# Minibinder substitutions against a HEPN domain-containing protein

The target was a HEPN domain-containing protein from Bacillota.

Target sequence: MPTIDELKYLSERRLEAANILSDNNIHDIAYHDSGYIIELGLKAVICKQLEETHYPEHESQYRTHHFDSLVSHAGLSKELAKKKARDRDFMKNWSIATKWSVALRYKPIGKDEESISTSFLNAVKSDRGGVLPWIKSHW

Starting binder: GEEFFRKFGFDPKLAKRAIEALYKAAKDKKTFRELLKEVVETFYEMSGGREKPSDEEIEKFADEFEKQ

This is the structural model for those sequences.
Amino acid sequence: MPTIDELKYLSERRLEAANILSDNNIHDIAYHDSGYIIELGLKAVICKQLEETHYPEHESQYRTHHFDSLVSHAGLSKELAKKKARDRDFMKNWSIATKWSVALRYKPIGKDEESISTSFLNAVKSDRGGVLPWIKSHW
Amino acid sequence: GEEFFRKFGFDPKLAKRAIEALYKAAKDKKTFRELLKEVVETFYEMSGGREKPSDEEIEKFADEFEKQ
Repeated sequence: MPTIDELKYLSERRLEAANILSDNNIHDIAYHDSGYIIELGLKAVICKQLEETHYPEHESQYRTHHFDSLVSHAGLSKELAKKKARDRDFMKNWSIATKWSVALRYKPIGKDEESISTSFLNAVKSDRGGVLPWIKSHW
Repeated sequence: GEEFFRKFGFDPKLAKRAIEALYKAAKDKKTFRELLKEVVETFYEMSGGREKPSDEEIEKFADEFEKQ
């Protein structure tokens, strides 16, 4: 079971993999991989908030893939609302990122896979209101 | 090589493209193996969670892949 530091490391390793896959036009894999960047990053904050060494997967409320639920478990709901209100780029990127739900994650991307995948990855990593930089500010 | 993909239900063409891209981009063998583990996790999720390769099986695949 991963520690806080391992969760952070895995999030960043997933980002590296997603970038390589996207650069090589392997967009369906890059897209599916990209959502784990956010999930793992938020799980690190949750472990920190709970003062737990390992993620509490035995409890059903912590087995969710919904990023709003993970943010709530991380104690960041008010911070999320403030960030969305004050940073228009972040609000847009968060909206894009939350479309990566469990149901959508398992569906074929279809003919727009490059556009959907690259837009999602940019929403995650962007220096201008990216979701991962915001998560990292709470690590 | 391809026997690993068949055993775990990975699309052989897609998996080969992804792994070759990781190998070319990785700065060293350690980084390649770390990236390989992450992408194998993605393939496992895409397969519906049939059977997940062990770390040992992934390392053996990497050993064989690197000999090419």

All structures and effects described here are predictions, and none rests on a binding measurement.

## Helix 2 and the start of helix 3

The predicted outcome of A21R+L22P was a large loss of binding. In helix 2 of the binder, Ala21 had rested on target Asn24 and Leu22 on target Ile20. The pose shifted, with Arg21 pairing with target Asp28 and Glu113 and Pro22 only grazing target Ile26. Proline may have strained the helix, but the two effects could not be separated.

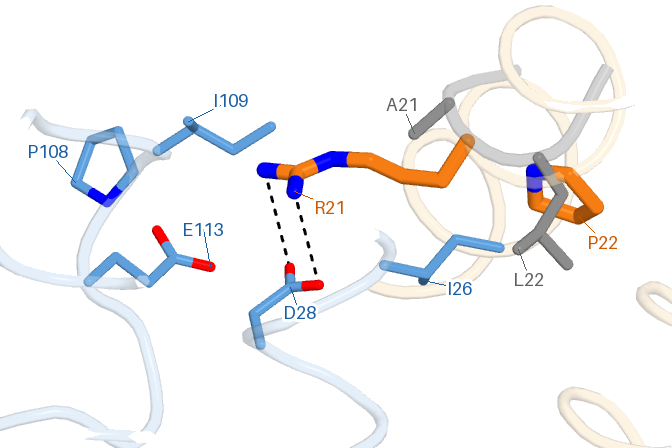
A21R+L22P near target Ile26, Asp28 and Glu113, with the old binder laid onto the new pose (old side chains gray, new ones orange, target residues blue). Here and below, any dashes link polar atoms that lie close in one sampled model; a bond that most other predictions lack is treated as absent in the text.

Next, R17H+E34L sharply lowered predicted binding. Binder His17 still lay against target Ile26, as the arginine had. In helix 3, however, Leu34 could not replace the glutamate's hydrogen bond to target Tyr9 or its salt bridge with target Arg13, a plausible part of the cost.

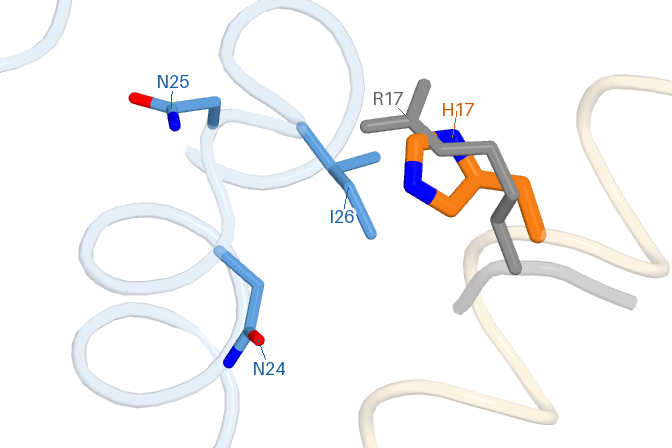
R17H beside target Asn24, Asn25 and Ile26.

Under A25G+T31L+L35P+E45K, modelled affinity went down steeply. Binder Gly25 gave up most of the contact with target Ile20, Leu31 stayed as peripheral as the threonine, and Pro35 lost the leucine's fit against target Arg13, Glu16 and Ala17. Lys45 traded a hydrogen bond to target Tyr36 for contact with Tyr106. Glycine and proline both tend to destabilize helices, though no single cause was isolated.

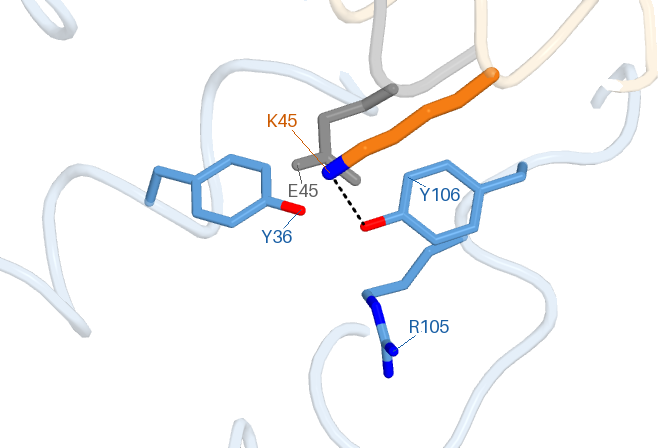
E45K with target Tyr36, Arg105 and Tyr106.

Following T31K, the complex was predicted to be more stable. Binder Thr31, in helix 3, had scarcely reached target Arg13 and Glu16. The longer, positive lysine lay against Glu16 and formed a salt bridge with it, which probably explained the gain. This variant became the running best.

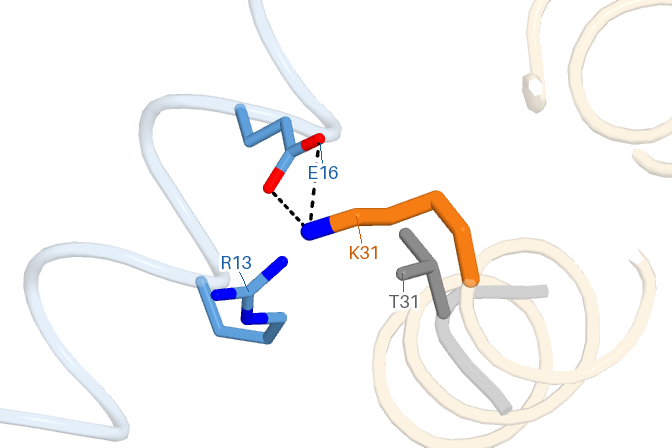
T31K next to target Arg13 and Glu16.

## The faces of helices 2 and 3

The computed outcome of L14V+A25L+E38R+M46F was a large loss of binding, with no reliable placement on the target. Binder Leu14, Ala25 and Met46 had contacted target Ile29, Ile20 and His32, respectively, while Glu38 had paired with target Arg14. An arginine at 38 would face like charges, and the bulkier residues at 25 and 46 may have crowded the interface.

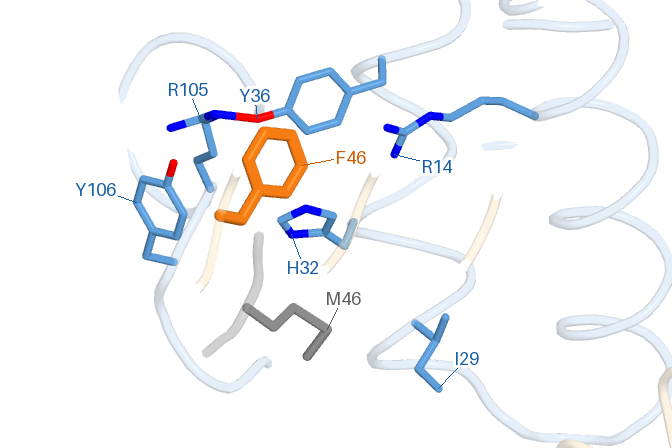
M46F laid onto the earlier design's pose, near target Ile29, His32 and Tyr36.

On its own, L22Q greatly lowered predicted binding. Binder Gln22 kept the leucine's contact with target Ile20 and added a hydrogen bond to the backbone of target Ala17, while binder Arg17 lost its bond to the backbone of target Asn25. The new hydrogen bond apparently did not repay the cost of putting a polar amide on a hydrophobic patch.

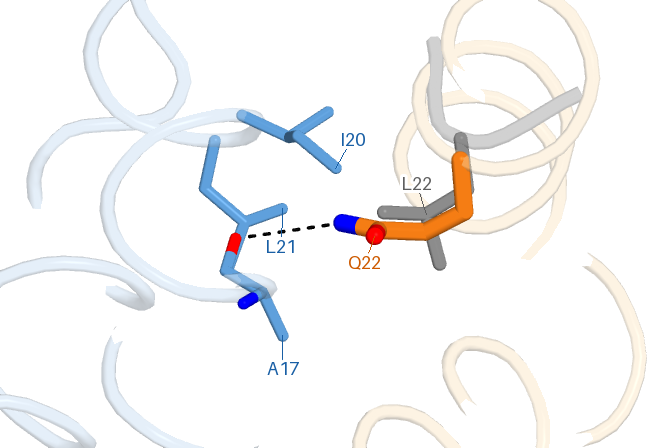
L22Q against target Ala17, Ile20 and Leu21.

Under I19V+E38D, predicted affinity went up. Binder position 19 had no lasting target contact with either side chain. Glu38 had formed a salt bridge with target Arg14, whereas the shorter Asp38 paired with both Arg13 and Arg14 and made a backbone hydrogen bond to Arg14. This made E38D the likelier contributor, although it was not tested alone. Both substitutions were carried forward.

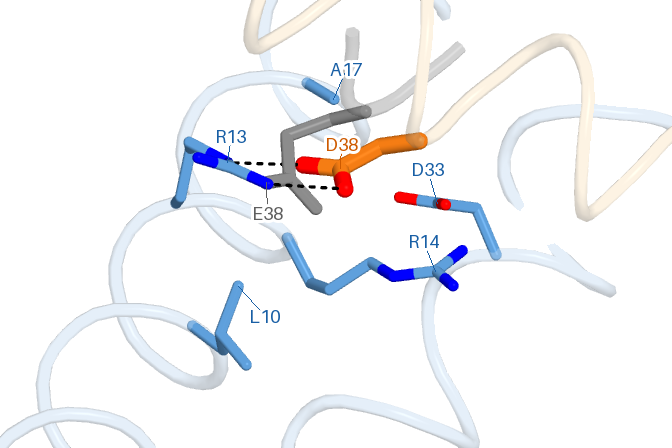
E38D with target Arg13, Arg14 and Asp33.

Following V39L, the modelled complex was about equally stable. Binder Val39 had only brushed target Ala17, Leu21 and Ile29, and the larger leucine settled onto Ile29. Binder Asp38 lost its bonds to target Arg14 and binder Leu35 its contact with target Glu16, perhaps cancelling the benefit. Val39 was retained.

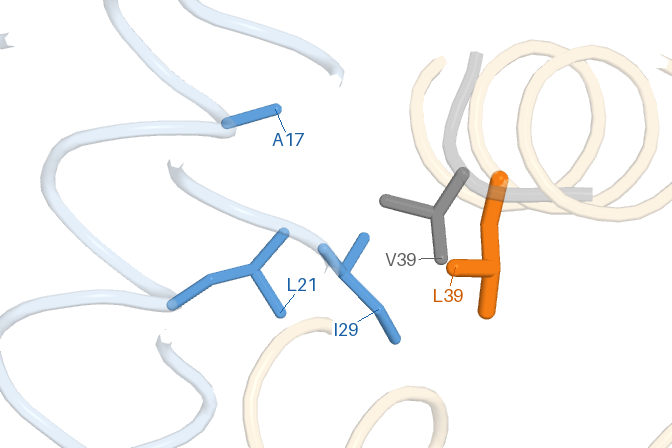
V39L facing target Ala17, Leu21 and Ile29.

## The arginine patch and its neighbors

The predicted outcome of E34H was a loss of binding. Binder His34 hydrogen-bonded to target Arg13 but lacked the glutamate's salt bridge with it and its contacts with target Tyr9. Binder Asp38 also lost its salt bridge with target Arg14. A mostly neutral histidine was probably a poorer partner for Arg13 than a carboxylate.

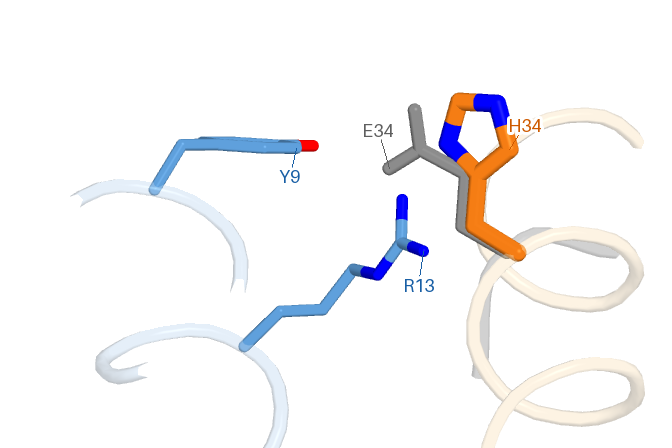
E34H beside target Tyr9 and Arg13.

Together, R17S+L35E+D38E+E45M lowered predicted binding drastically and left no dependable pose. The binder gave up Arg17, which had lain on target Ile26, and Glu45, which had paired with target Arg105, while position 38 reverted to glutamate. Glu35 would also put a negative charge where leucine had covered target Glu16 and Ala17. Any of these could have contributed.

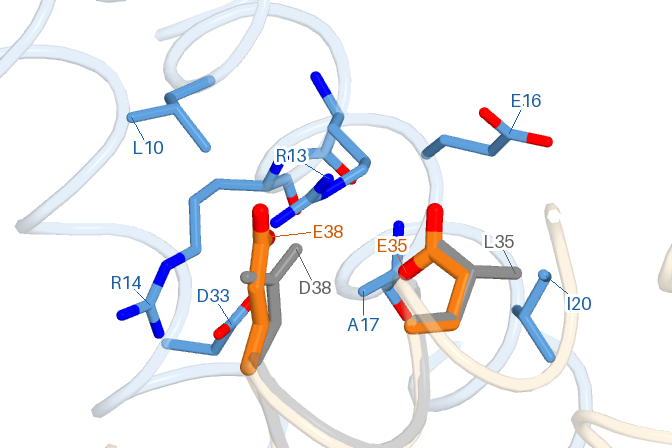
D38E and L35E laid onto the earlier design's pose, near target Arg13, Arg14, Glu16 and Ala17.

Under A18R+F43N, computed affinity went far down, again without a credible pose. Binder Ala18 had sat against target Ile26 and Phe43 against target Ile29. A long charged side chain and a small polar one both seemed ill suited to these nonpolar partners.

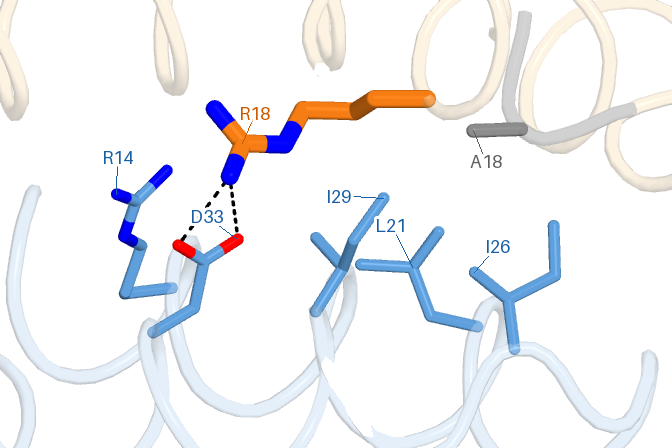
A18R near target Leu21, Ile26 and Ile29.

Following E41Y, the complex was predicted to be about as stable as the running best. Binder Glu41 had formed a salt bridge with target Arg14, which the tyrosine hardly reached, and Asp38 lost its bridge to the same arginine. The contacts did not explain why this cost so little. The substitution was not kept.

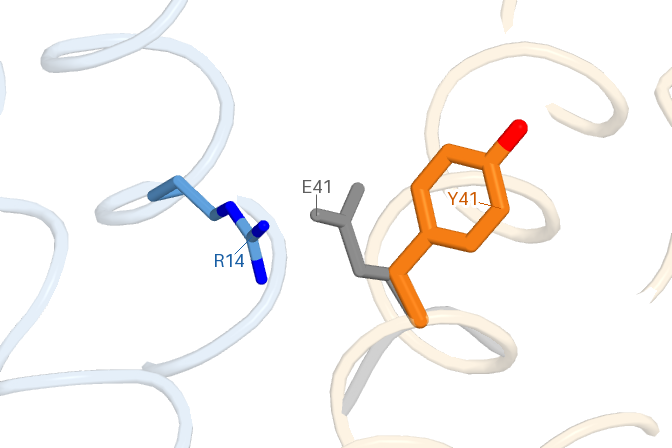
E41Y next to target Arg14.

The modelled outcome of L22R+K31E was a large loss of binding, and no trustworthy pose emerged. Binder Arg22 brought a charge to the site where leucine had met target Ile20. Glu31 reversed the charge that had paired with target Glu16, probably turning attraction into repulsion.

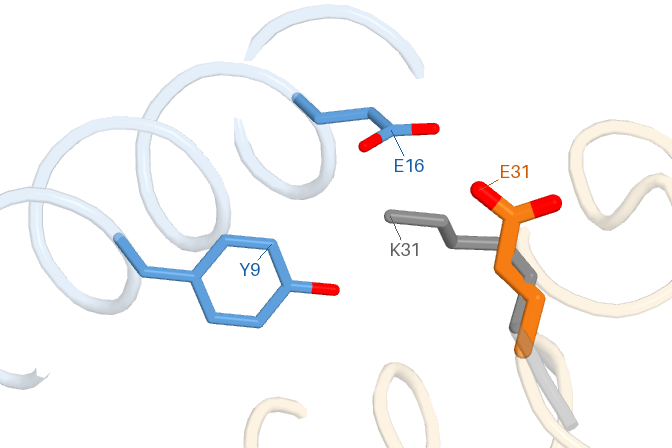
K31E laid onto the earlier design's pose, with target Tyr9 and Glu16.

Here L14V+E34D kept predicted binding roughly steady. Binder Val14 still touched target Ile29, and Asp34 kept the salt bridge with target Arg13 while losing the contacts with Tyr9. This suggested that charge mattered more at position 34 than the Tyr9 hydrogen bond did. Neither substitution was adopted.

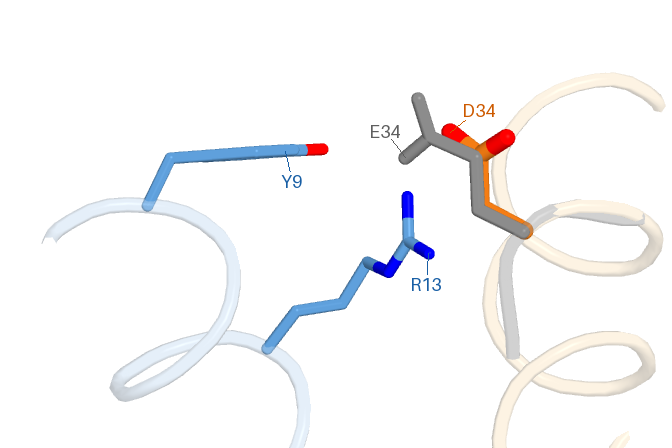
E34D beside target Tyr9 and Arg13.

## Helix 3 and the outer positions

Under S54T, expected affinity held about steady. This binder loop position made no persistent target contact as serine or threonine, so the added methyl group had little to act on. The running best was unchanged.

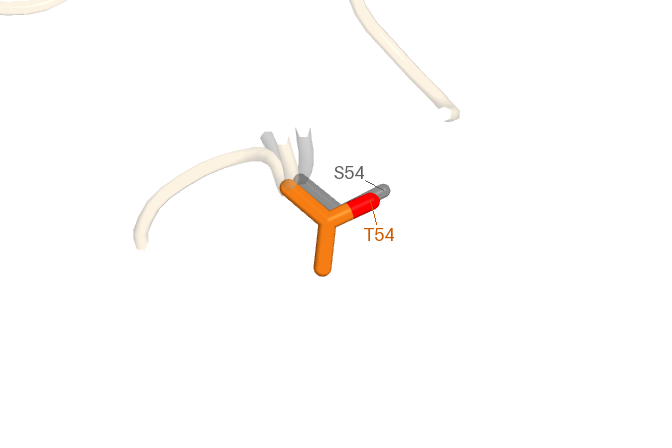
S54T, with no target residue close enough to be drawn.

Following K7I+K31E+D38E+M46Y, the modelled complex was much less stable. Binder position 7, in helix 1, stayed clear of the target. Glu31 found a salt bridge with target Arg13 but sat close to the like-charged Glu16, and Glu38 bridged to target Arg14 but not Arg13. Tyr46 left the methionine's site on target Ile29 and His32 for Tyr36. Undoing substitutions from both earlier gains probably contributed.

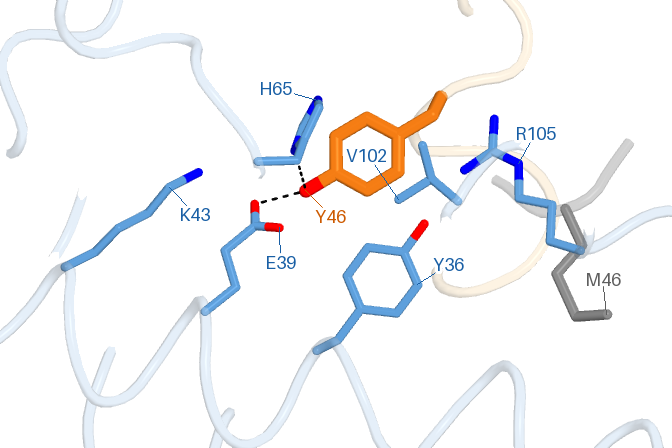
M46Y near target Tyr36 and Arg105, with the old binder laid onto the new pose.

The predicted outcome of F43L+E45D+R50K+K67A was a gain in binding. Binder Leu43 kept the phenylalanine's contact with target Ile29. Asp45 kept the salt bridge with target Arg105 and hydrogen-bonded to target Tyr36, against which the glutamate had rested. Binder Met46 gained contact with target Asp28, while positions 50 (loop) and 67 (helix 4) had no stable target contacts. No single source of the gain was evident, and the whole set entered the running best.

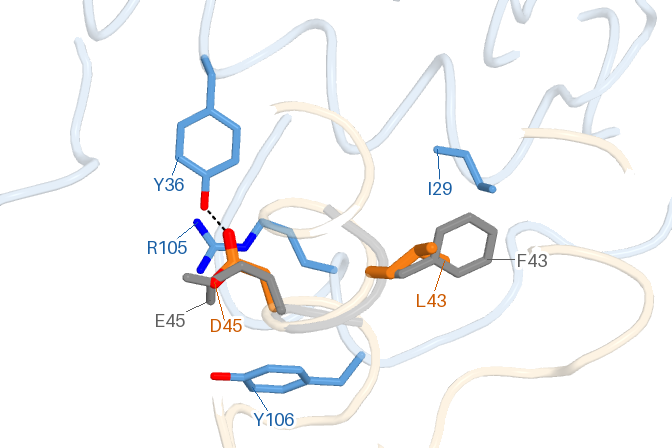
E45D and F43L with target Ile29, Tyr36, Arg105 and Tyr106.

Here D45E kept computed binding about steady, although binder Glu45 only skimmed target Tyr36, Arg105 and Tyr106. The aspartate's hydrogen bond and salt bridge therefore seemed dispensable, and E45D was unlikely to explain the preceding gain by itself. Asp45 stayed.

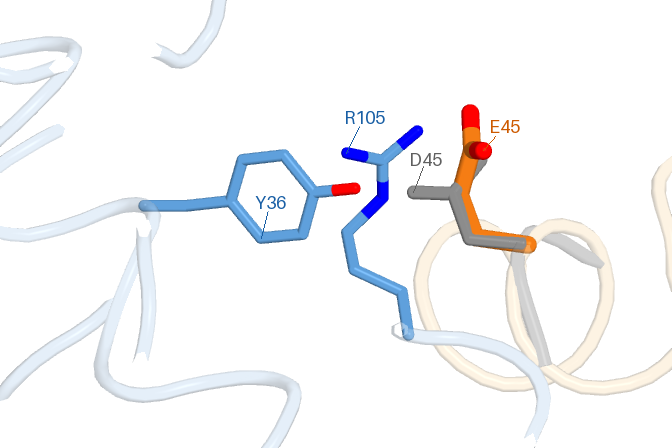
D45E next to target Tyr36 and Arg105.

## The whole interface

The best design overall carried I19V+T31K+E38D+F43L+E45D+R50K+K67A. It had a confidently modelled interface and was predicted to bind far better than the starting binder.

Final binder: GEEFFRKFGFDPKLAKRAVEALYKAAKDKKKFRELLKDVVETLYDMSGGKEKPSDEEIEKFADEFEAQ

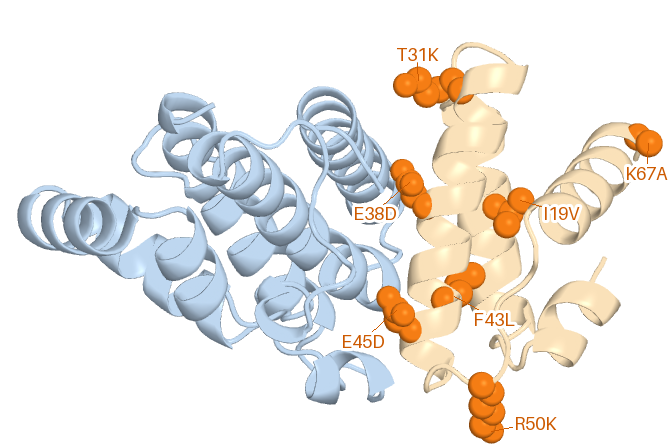
The final complex, with the target pale blue, the binder pale orange and side chains that differ from the start as orange spheres.

The predictions favored a binder that matched the target's charges along helix 3. That meant lysine at 31 opposite target Glu16, either acidic residue at 34 opposite target Arg13, and an acid at 38, probably best as aspartate, between target Arg13 and Arg14. Binder Thr42, never varied, hydrogen-bonded to target Arg14 and Asp33. The salt bridges from binder positions 41 and 45 appeared less important.

Nonpolar contacts carried much of the remaining interface. The models favored leucine at binder position 22 against target Ile20, and tolerated leucine or valine at 14 and leucine or phenylalanine at 43 against target Ile29. Binder Ala18, Ala21, Ala25, Leu35 and Met46 completed this surface, and Arg17 bonded to the backbone of target Asn24 and Asn25. These residues were replaced only in combinations, all with much weaker predicted binding, so their individual needs remained uncertain.

The predictions argued most directly against a polar residue at binder position 22 and against losing the negative charge at 34. With less certainty, they also disfavored glutamate at 31 or 35, arginine at 38, proline in the contacting helices, and bulky side chains in place of the interface alanines.